# Nanobody substitutions at the interface with HPr

The target is the phosphocarrier protein HPr from Bacillota.

Target sequence: MVQKTVIIKAEAGIHARPASLLVQKATSFPCDLTLQKGEKSVNLKSIMGVMSLGIRQGDEVRVTANGNGEEEALETIIKMIEEMR

Starting nanobody, numbered sequentially along the chain: QVQLVESGGGLVQAGGSLRLSCAASGRTFSIAAMGWYRQAPGKQRELVAAILSSGSTFYGDFVKGRFTISRGNAKNTVYLQMNSLSVEDTAVYYCAAVPYGGAGRSSNPHNPVDYWGQGTQVTVSS

Backbone model:
């Protein structure tokens, strides 16, 4: 299990379009992926789950990857989040 | 646990309308979002519409303003109003729900949703 915290830089947060891309990429990995904001966590492979967190600019989020390919999955997902506008 | 029961599917002519309903029961206070997916024969299941606990909504690109998701007075019911239906909308429509706090250890890594309904068939004839 690996995890990393990131601060959201995107001005619109994680809205529907970037959320869809993130979820699509997350689904390509065999490991479990979790997105957490505060005490609430969701399946990162669920578009409805990711949207439900209401992530805005400046929010601190934690990504957790657990299972086969967890390090590559975490690195990829974190990079995608950091590159969001 | 959350249980989802769909209704409102059926046969309709192209250009017509249908309204789907989904009632949630069980531990519904933990639901973060509800929505609809559809699956046509030989195709992948795809998001149609979702409504968040905040009331915000979002739709699949193919919807193009034809469908509207809404929440009922009881808050545990969602509706999908489908207008201007075409043969390409023929599919099984599934109600879906995502809870808060489900630190999702997916037993099926290809499953995007924690709870599914049984599905309701929508058939659009030309």
């Amino acid at each position: 299990m690996v995890q990393k915290t990131v601060i959201i830089k995107a001005e619109a947060g994680i809205h529907a379009r970037p959320a869809s891309l993130l979820v699509q990429k997350a689904t390509s990995f065999p490991c479990d992926l979790t997105l957490q904001k505060g005490e609430k966590s969701v399946n990162l492979k669920s578009i409805m789950g990711v949207m439900s967190l209401g992530i805005r600019q400046g929010d601190e989020v934690r990504v957790t990857a657990n299972g086969n390919g967890e390090e590559e999955a975490l690195e990829t997902i974190i990079k995608m989040i950091e590159e969001m506008r | 646990q959350v249980q989802l029961v769909e209704s409102g599917g059926g046969l309709v002519q192209a250009g017509g309308s249908l309204r789907l309903s989904c009632a949630a029961s069980g531990r519904t206070f933990s639901i973060a979002a509800m929505g609809w997916y559809r699956q046509a024969p030989g195709k992948q299941r795809e998001l149609v519409a979702a409504i968040l606990s905040s009331g915000s909504t979002f739709y699949g690109d193919f919807v193009k303003g034809r469908f509207t998701i809404s929440r009922g007075n009881a808050k545990n019911t969602v509706y999908l109003q489908m207008n201007s239906l075409s043969v390409e909308d023929t599919a099984v429509y599934y109600c879906a729900a995502v809870p808060y706090g489900g630190a999702g250890r997916s037993s099926n890594p290809h499953n995007p949703v924690d709870y599914w309904g049984q599905g309701t068939q929508v058939t659009v004839s030309s």

Every structure and outcome here is a computed prediction, and none has been measured.

## CDR3, with Phe58 of CDR2

The first step changes the binder's Ala103 to Pro and His110 to Gly, two CDR3 residues with no consistent hold on the target. Relative to the starting design, the pair makes the predicted interaction stronger. The binder shifts position and Pro103 rests against target Glu39, while Gly110 remains free. The new contact or a reshaped loop could be responsible, and neither substitution can be credited alone. Both are kept in the parent, the best design so far, on which each step builds.

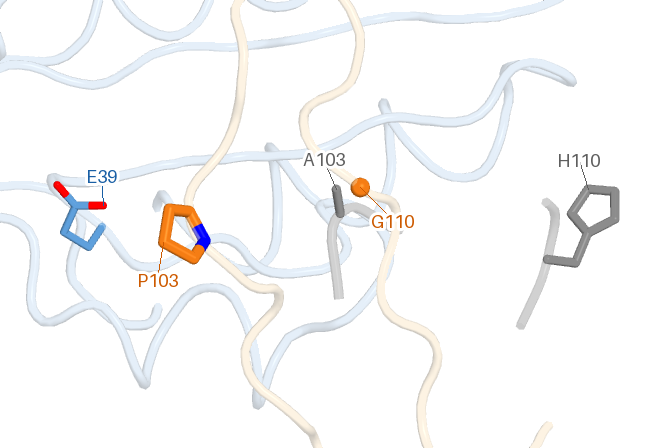
Ala103 to Pro and His110 to Gly near target Glu39, with old side chains gray, new ones orange and target residues blue. Dashes in these pictures mark polar contacts in a single prediction; the text counts only contacts that most of the models share.

The next step changes Pro112 to Gly in CDR3, where the proline only grazes target Asn43. Carrying this substitution, the nanobody is predicted to bind much like the parent, which stays in place. The pose moves, and the backbones of Gly112 and Arg105 hydrogen-bond to target Asn43. Binder Gly104 also bonds to the backbone of target Leu33, and Ser106 to target Lys45. A more flexible loop may cost as much as these bonds provide.

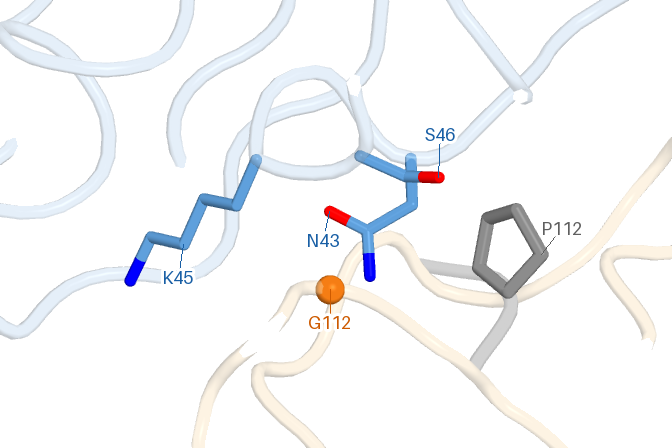
Pro112 to Gly, with target Asn43, Lys45 and Ser46.

Phe58 to Val and Pro112 to Trp come together. Phe58, in CDR2, lies against target Met48 and Met51, while Pro112 brushes target Asn43. With both in place, the modelled target is engaged less well than by the parent, and the pair is dropped. In a shifted pose, Trp112 meets Asn43 through packing and a backbone hydrogen bond, but Val58 reaches only Met51. Reduced cover for Met48 is a plausible cause, although the bulky tryptophan could also matter.

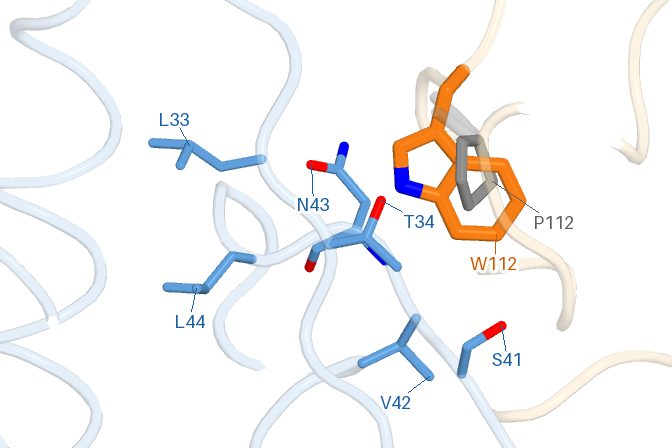
Pro112 to Trp, with target residues including Ser41, Val42 and Asn43.

Asn111 to Gly replaces a CDR3 side chain that hydrogen-bonds to Asp32, on a target strand. The predicted complex is looser than with the parent. Gly111 makes a backbone hydrogen bond to target Asn43 instead, which apparently does not make up for the lost amide or the added flexibility.

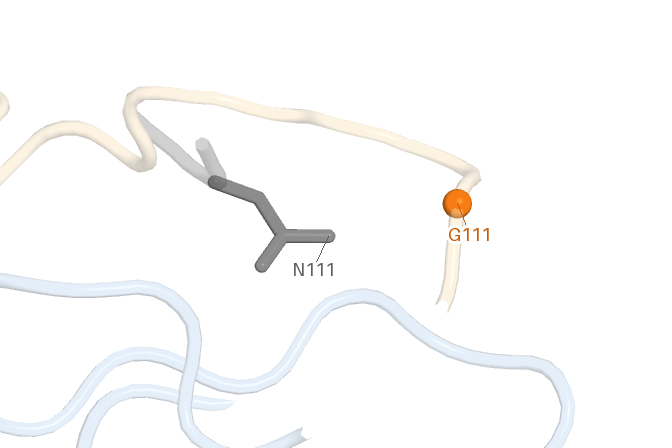
Asn111 to Gly, with the parent laid onto the new pose.

Asn111 to Asp alters the same partner of target Asp32. Next to the parent, this variant is expected to bind worse, so Asn111 stays. Asp111 finds no lasting partner, binder Leu52 loses target Met51, and Tyr100 loses target Val42. Like glycine, aspartate has no amide to donate a hydrogen bond, which may explain both results. Its charge could also repel Asp32.

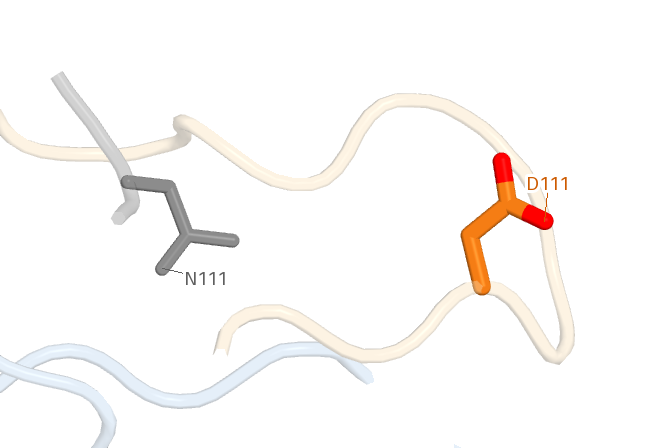
Asn111 to Asp, with the parent laid onto the new pose.

Gly102 to Ser and Pro103 to Asp change neighbours in CDR3. Gly102 lightly touches target Glu39 and Ser41, and Pro103 leans on Glu39. With these in place, predicted binding falls, and neither is kept. The binder repositions, with backbone hydrogen bonds from Ser102 to target Ser41 and from Asp103 to target Thr34. Losing the proline's packing and stiffness, or adding an acid near Glu39, may outweigh those bonds, but the two substitutions cannot be separated.

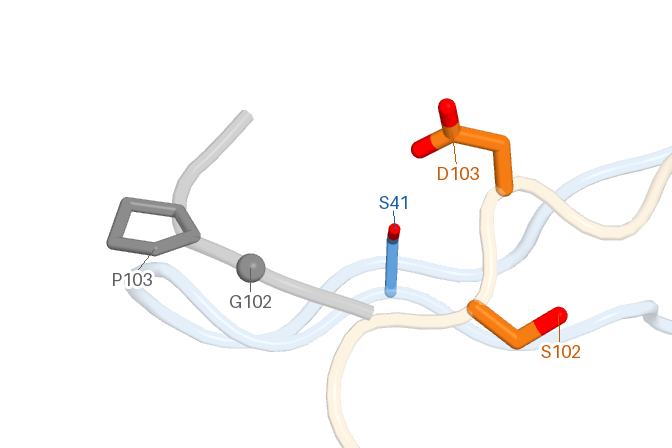
Gly102 to Ser and Pro103 to Asp, with target Ser41.

## CDR1 and the approach to target Ser41

This step combines Ser30 to Gly in CDR1 with Pro99 to Val in CDR3. Ser30 has no regular target contact, and Pro99 skims target Ser41 and Val42. Relative to the parent, the pair makes the computed interaction stronger, and both are carried forward. The pose changes, yet Gly30 remains unengaged and Val99 only brushes Ser41. The contacts do not explain the gain.

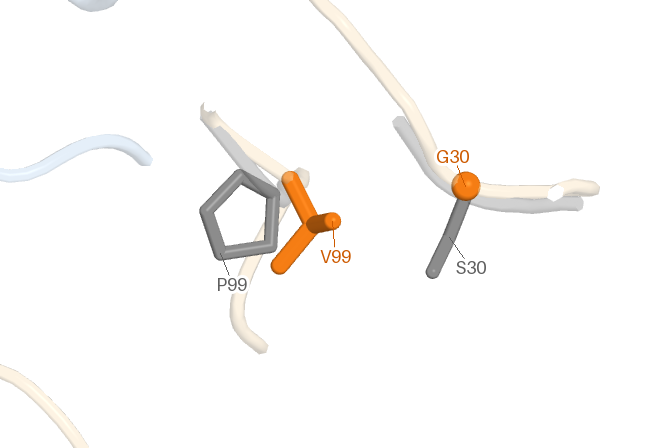
Pro99 to Val and Ser30 to Gly in the binder.

Gly101 to Asn adds a side chain where the CDR3 backbone hydrogen-bonds to the backbone of target Ser41. Carrying it, the nanobody is predicted to be no different a binder from the parent, which keeps its glycine. The backbone bond survives, while binder Tyr100 trades target Val42 for Ser52 and Leu53. A bond between main chains needs no particular side chain, which probably accounts for the tolerance.

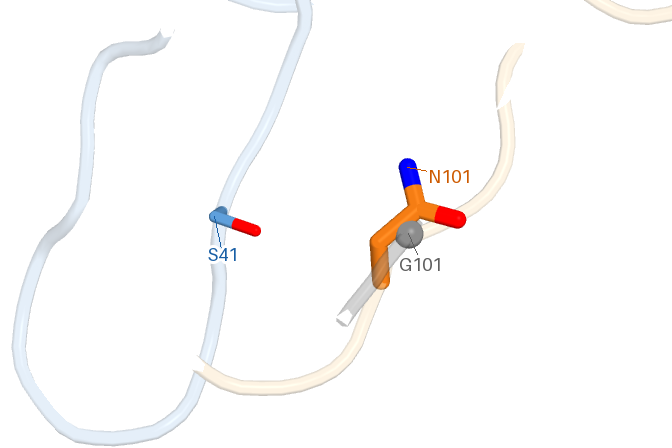
Gly101 to Asn, with target Ser41.

## Around target Met48 and Lys40

Ala50 to Val enlarges a CDR2 residue that touches Met48, on a target helix. The modelled complex is tighter than with the parent, and Val50 is adopted. It still meets Met48, which gains binder Ala96 as a neighbour and loses Leu47 and Phe58. Farther away, the Gly104 backbone bonds to target Gln36, and Ser106 settles against target Asn43. A slightly larger hydrophobic group probably fits the methionine more snugly.

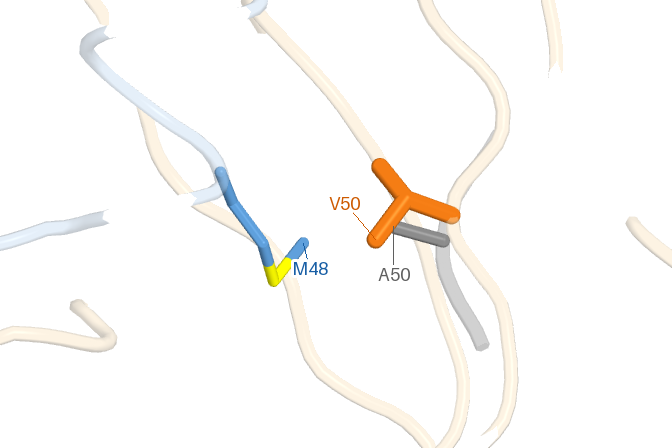
Ala50 to Val, with target Met48.

Phe58 to Trp and Ala96 to Met enlarge binder residues that contact target Met51 and Met48, respectively. Next to the parent, this variant is predicted to bind far worse and is set aside. No reliable bound arrangement emerges, so there are no new contacts to interpret. Either substitution, or both, may crowd the target helix.

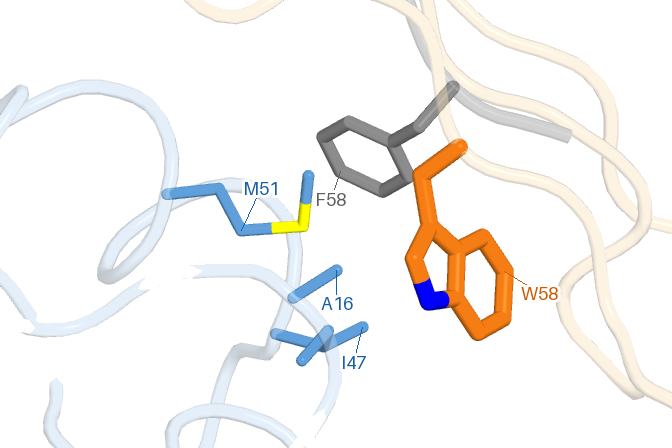
Phe58 to Trp, with target Ala16, Ile47 and Met51.

Tyr100 to Glu replaces a CDR3 ring lying against target Lys40 and Val42. With glutamate in place, predicted binding falls sharply, and tyrosine stays. Glu100 still touches Lys40 and forms a salt bridge with it, but no longer reaches Val42. Binder Ala33 also loses target Met48, and Ser106 loses target Asn43. The charge pair seems a poor exchange for a broad ring spanning two strand residues.

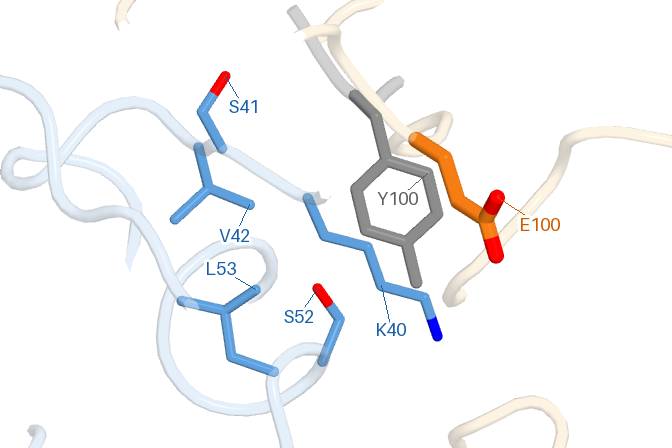
Tyr100 to Glu, with target Lys40, Ser41, Val42, Ser52 and Leu53.

Ala33 to Tyr puts a ring in CDR1 where a methyl group meets target Met48. Relative to the parent, this makes the predicted interaction much weaker, and it is not kept. The variant cannot be placed on the target with confidence. The space beside Met48 is probably too small for such a large side chain.

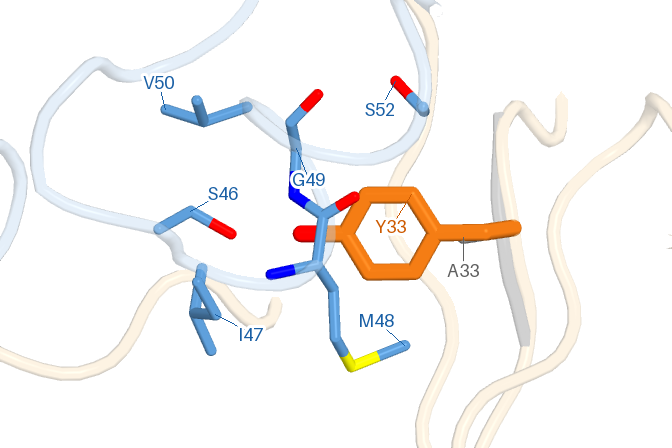
Ala33 to Tyr laid onto the parent's pose, with target residues including Ile47, Met48 and Gly49.

Leu52 to Ile reshapes a CDR2 side chain that rests on target Met51 and Ser52. Carrying it, the nanobody is expected to be a stronger binder, and it becomes the parent. Ile52 keeps both contacts, and framework Leu47 now reaches target Ile47. Branching closer to the backbone may improve the fit against the helix without adding volume.

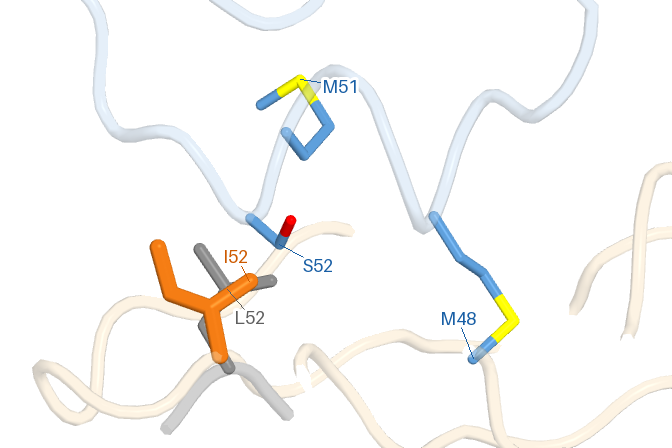
Leu52 to Ile, with target Met48, Met51 and Ser52.

## CDR3 on the strands and CDR1 by the helix

Gly104 to Pro and Ser106 to Gly share a step. The Gly104 backbone hydrogen-bonds to target Gln36 and Ser41, and Ser106 sits against target Asn43. With the pair in place, the modelled target is engaged far less well than by the parent, so both are dropped. Pro104 merely grazes target Asp32, and Gly106 has no stable contact. Binder Gly102 also loses its bond to Ser41. Proline restricts the backbone and lacks an amide hydrogen, which could disrupt this turn, though removing the serine may contribute.

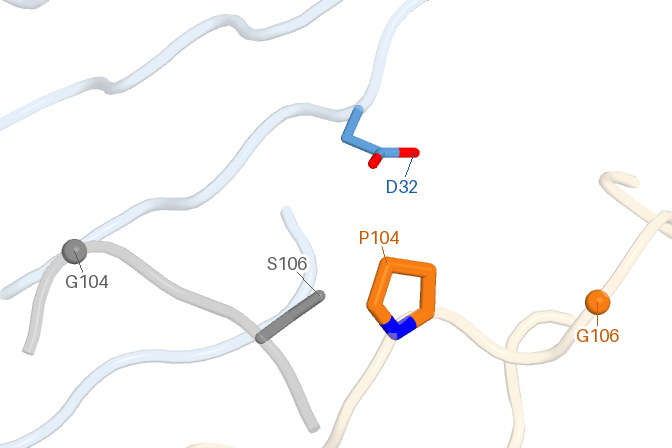
Gly104 to Pro and Ser106 to Gly, with target Asp32.

Tyr100 to Phe removes the hydroxyl from the ring on target Lys40 and Val42, while Gly104 to Arg alters the partner of target Gln36 and Ser41. The computed complex is much looser than with the parent, which is retained. Phe100 holds only Lys40, Arg104 disengages, and binder Gly102, Ser106 and Pro109 all lose contacts on the strands. The turn may need glycine at 104, but a role for the hydroxyl cannot be excluded.

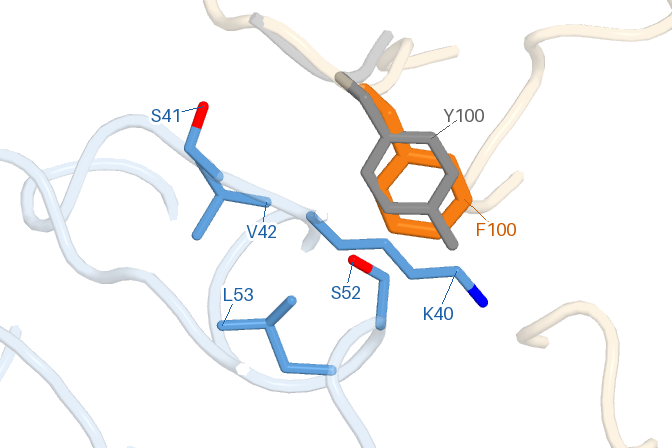
Tyr100 to Phe, with target Lys40, Ser41, Val42, Ser52 and Leu53.

Met34 to Val changes a CDR1 residue at the very edge of target Met48. Next to the parent, the variant is predicted to bind about equally well, and Met34 stays. Val34 makes the same glancing contact, suggesting that this side chain contributes little to the interface.

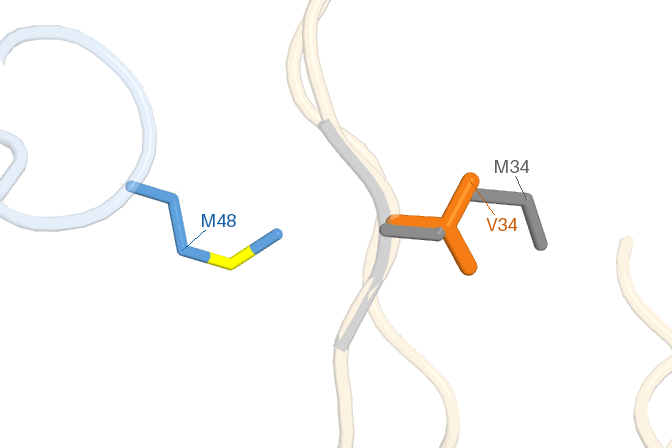
Met34 to Val, with target Met48.

Gly104 to Ala comes with Pro109 to Lys. The glycine bonds to target Gln36 and Ser41, and the proline lies against target Asp32. With both in place, predicted binding drops steeply, and neither is adopted. The binder shifts, Ala104 only brushes target Asn43, and Lys109 forms no lasting contact, even with the oppositely charged Asp32. Binder Tyr100, Gly102 and Ser106 lose contacts too. Even a methyl group at 104 may disturb the turn, or the loop may depend on the proline's rigidity.

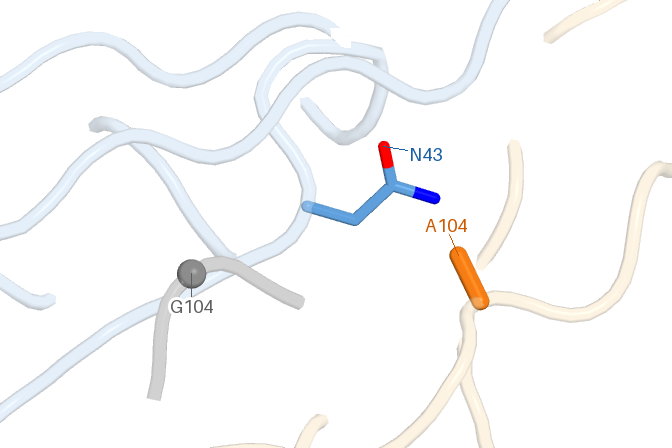
Gly104 to Ala, with target Asn43.

Pro103 to Leu and Pro109 to Asn replace two CDR3 prolines, the first now skimming target Gln36 and Ser41 and the second resting on target Asp32. Relative to the parent, they make the modelled interaction far weaker, so both prolines remain. In an altered pose, the Leu103 backbone bonds to target Asn43 and Asn109 is unengaged. The bonds from Gly102 to Ser41 and from Gly104 to Gln36 disappear. One or both prolines probably hold the loop in shape for those bonds.

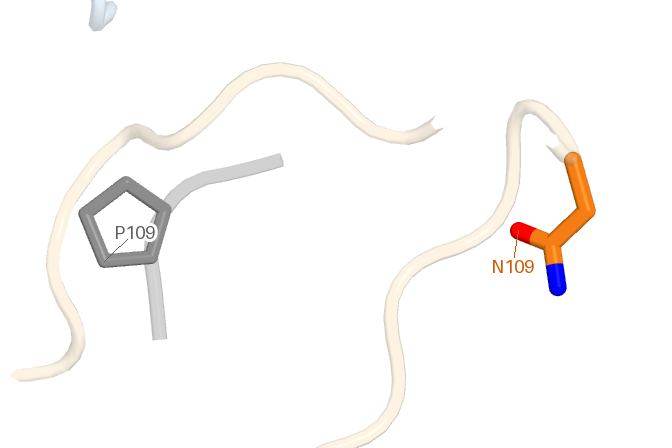
Pro109 to Asn, with the parent laid onto the new pose.

Ala33 to Met is paired with Met34 to Val in CDR1. Ala33 sits directly against target Met48, which Met34 scarcely reaches. Carrying both, the nanobody is predicted to be a much weaker binder than the parent, and they are rejected. No dependable pose is found. Since Met34 to Val alone changes little, Met33 is the likely cause, presumably through crowding like that inferred for tyrosine.

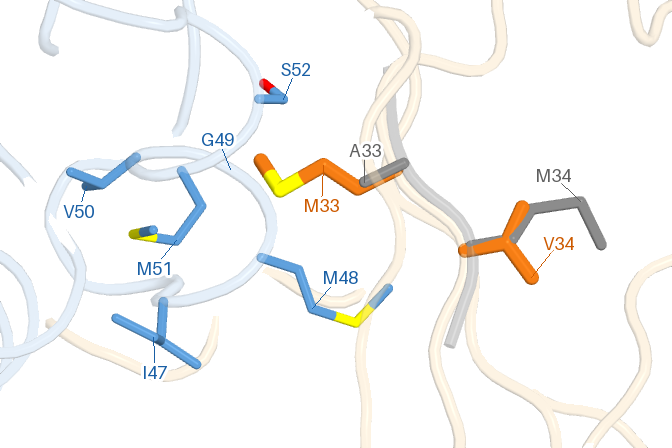
Ala33 to Met and Met34 to Val laid onto the parent's pose, with target Ile47 through Ser52.

## The whole interface

The best design carries Ser30 to Gly, Ala50 to Val, Leu52 to Ile, Pro99 to Val, Ala103 to Pro and His110 to Gly. It is predicted to bind far better than the starting nanobody, and its interface is modelled with confidence.

Its sequence: QVQLVESGGGLVQAGGSLRLSCAASGRTFGIAAMGWYRQAPGKQRELVAVIISSGSTFYGDFVKGRFTISRGNAKNTVYLQMNSLSVEDTAVYYCAAVVYGGPGRSSNPGNPVDYWGQGTQVTVSS

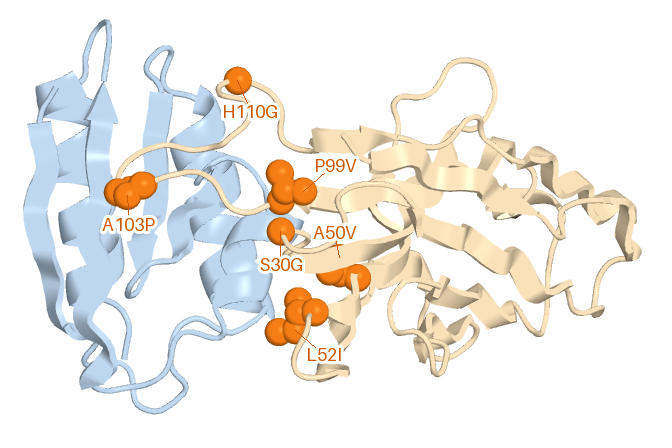
The final complex, with the target pale blue, the binder pale orange and side chains that differ from the start as orange spheres.

On the target's helix, the predictions favor a closely fitted hydrophobic pocket. Binder Ala33, Tyr37, Val50, Ala96 and Val98 surround target Met48. Alongside them, Ile52 and Phe58 cover target Met51, and Leu47 meets target Ile47. Compact branched side chains suit binder positions 50 and 52, while 33 is best kept small. Enlarging 58 and 96 together is strongly disfavored.

On the target's strands, the predictions favor a CDR3 that presents its backbone. Binder Gly101, Gly102 and Gly104 hydrogen-bond to target Ser41, and Gly104 also to Gln36. Tyr100 spans target Lys40 and Val42, where its ring is much preferred to an acid. Ser106 and Pro109 rest on target Asn43 and Asp32, and the backbones of Asn111 and Pro112 bond to target Asn43 and Ser46.

In the parents tested, binder position 101 tolerates asparagine and 112 tolerates glycine, while 111 prefers asparagine to glycine or aspartate. Pro103, Gly104 and Pro109 are best retained, although the evidence for each comes only from paired substitutions. Overall, the predictions favor preserving this loop's shape and packing over exchanging them for an extra hydrogen bond or salt bridge.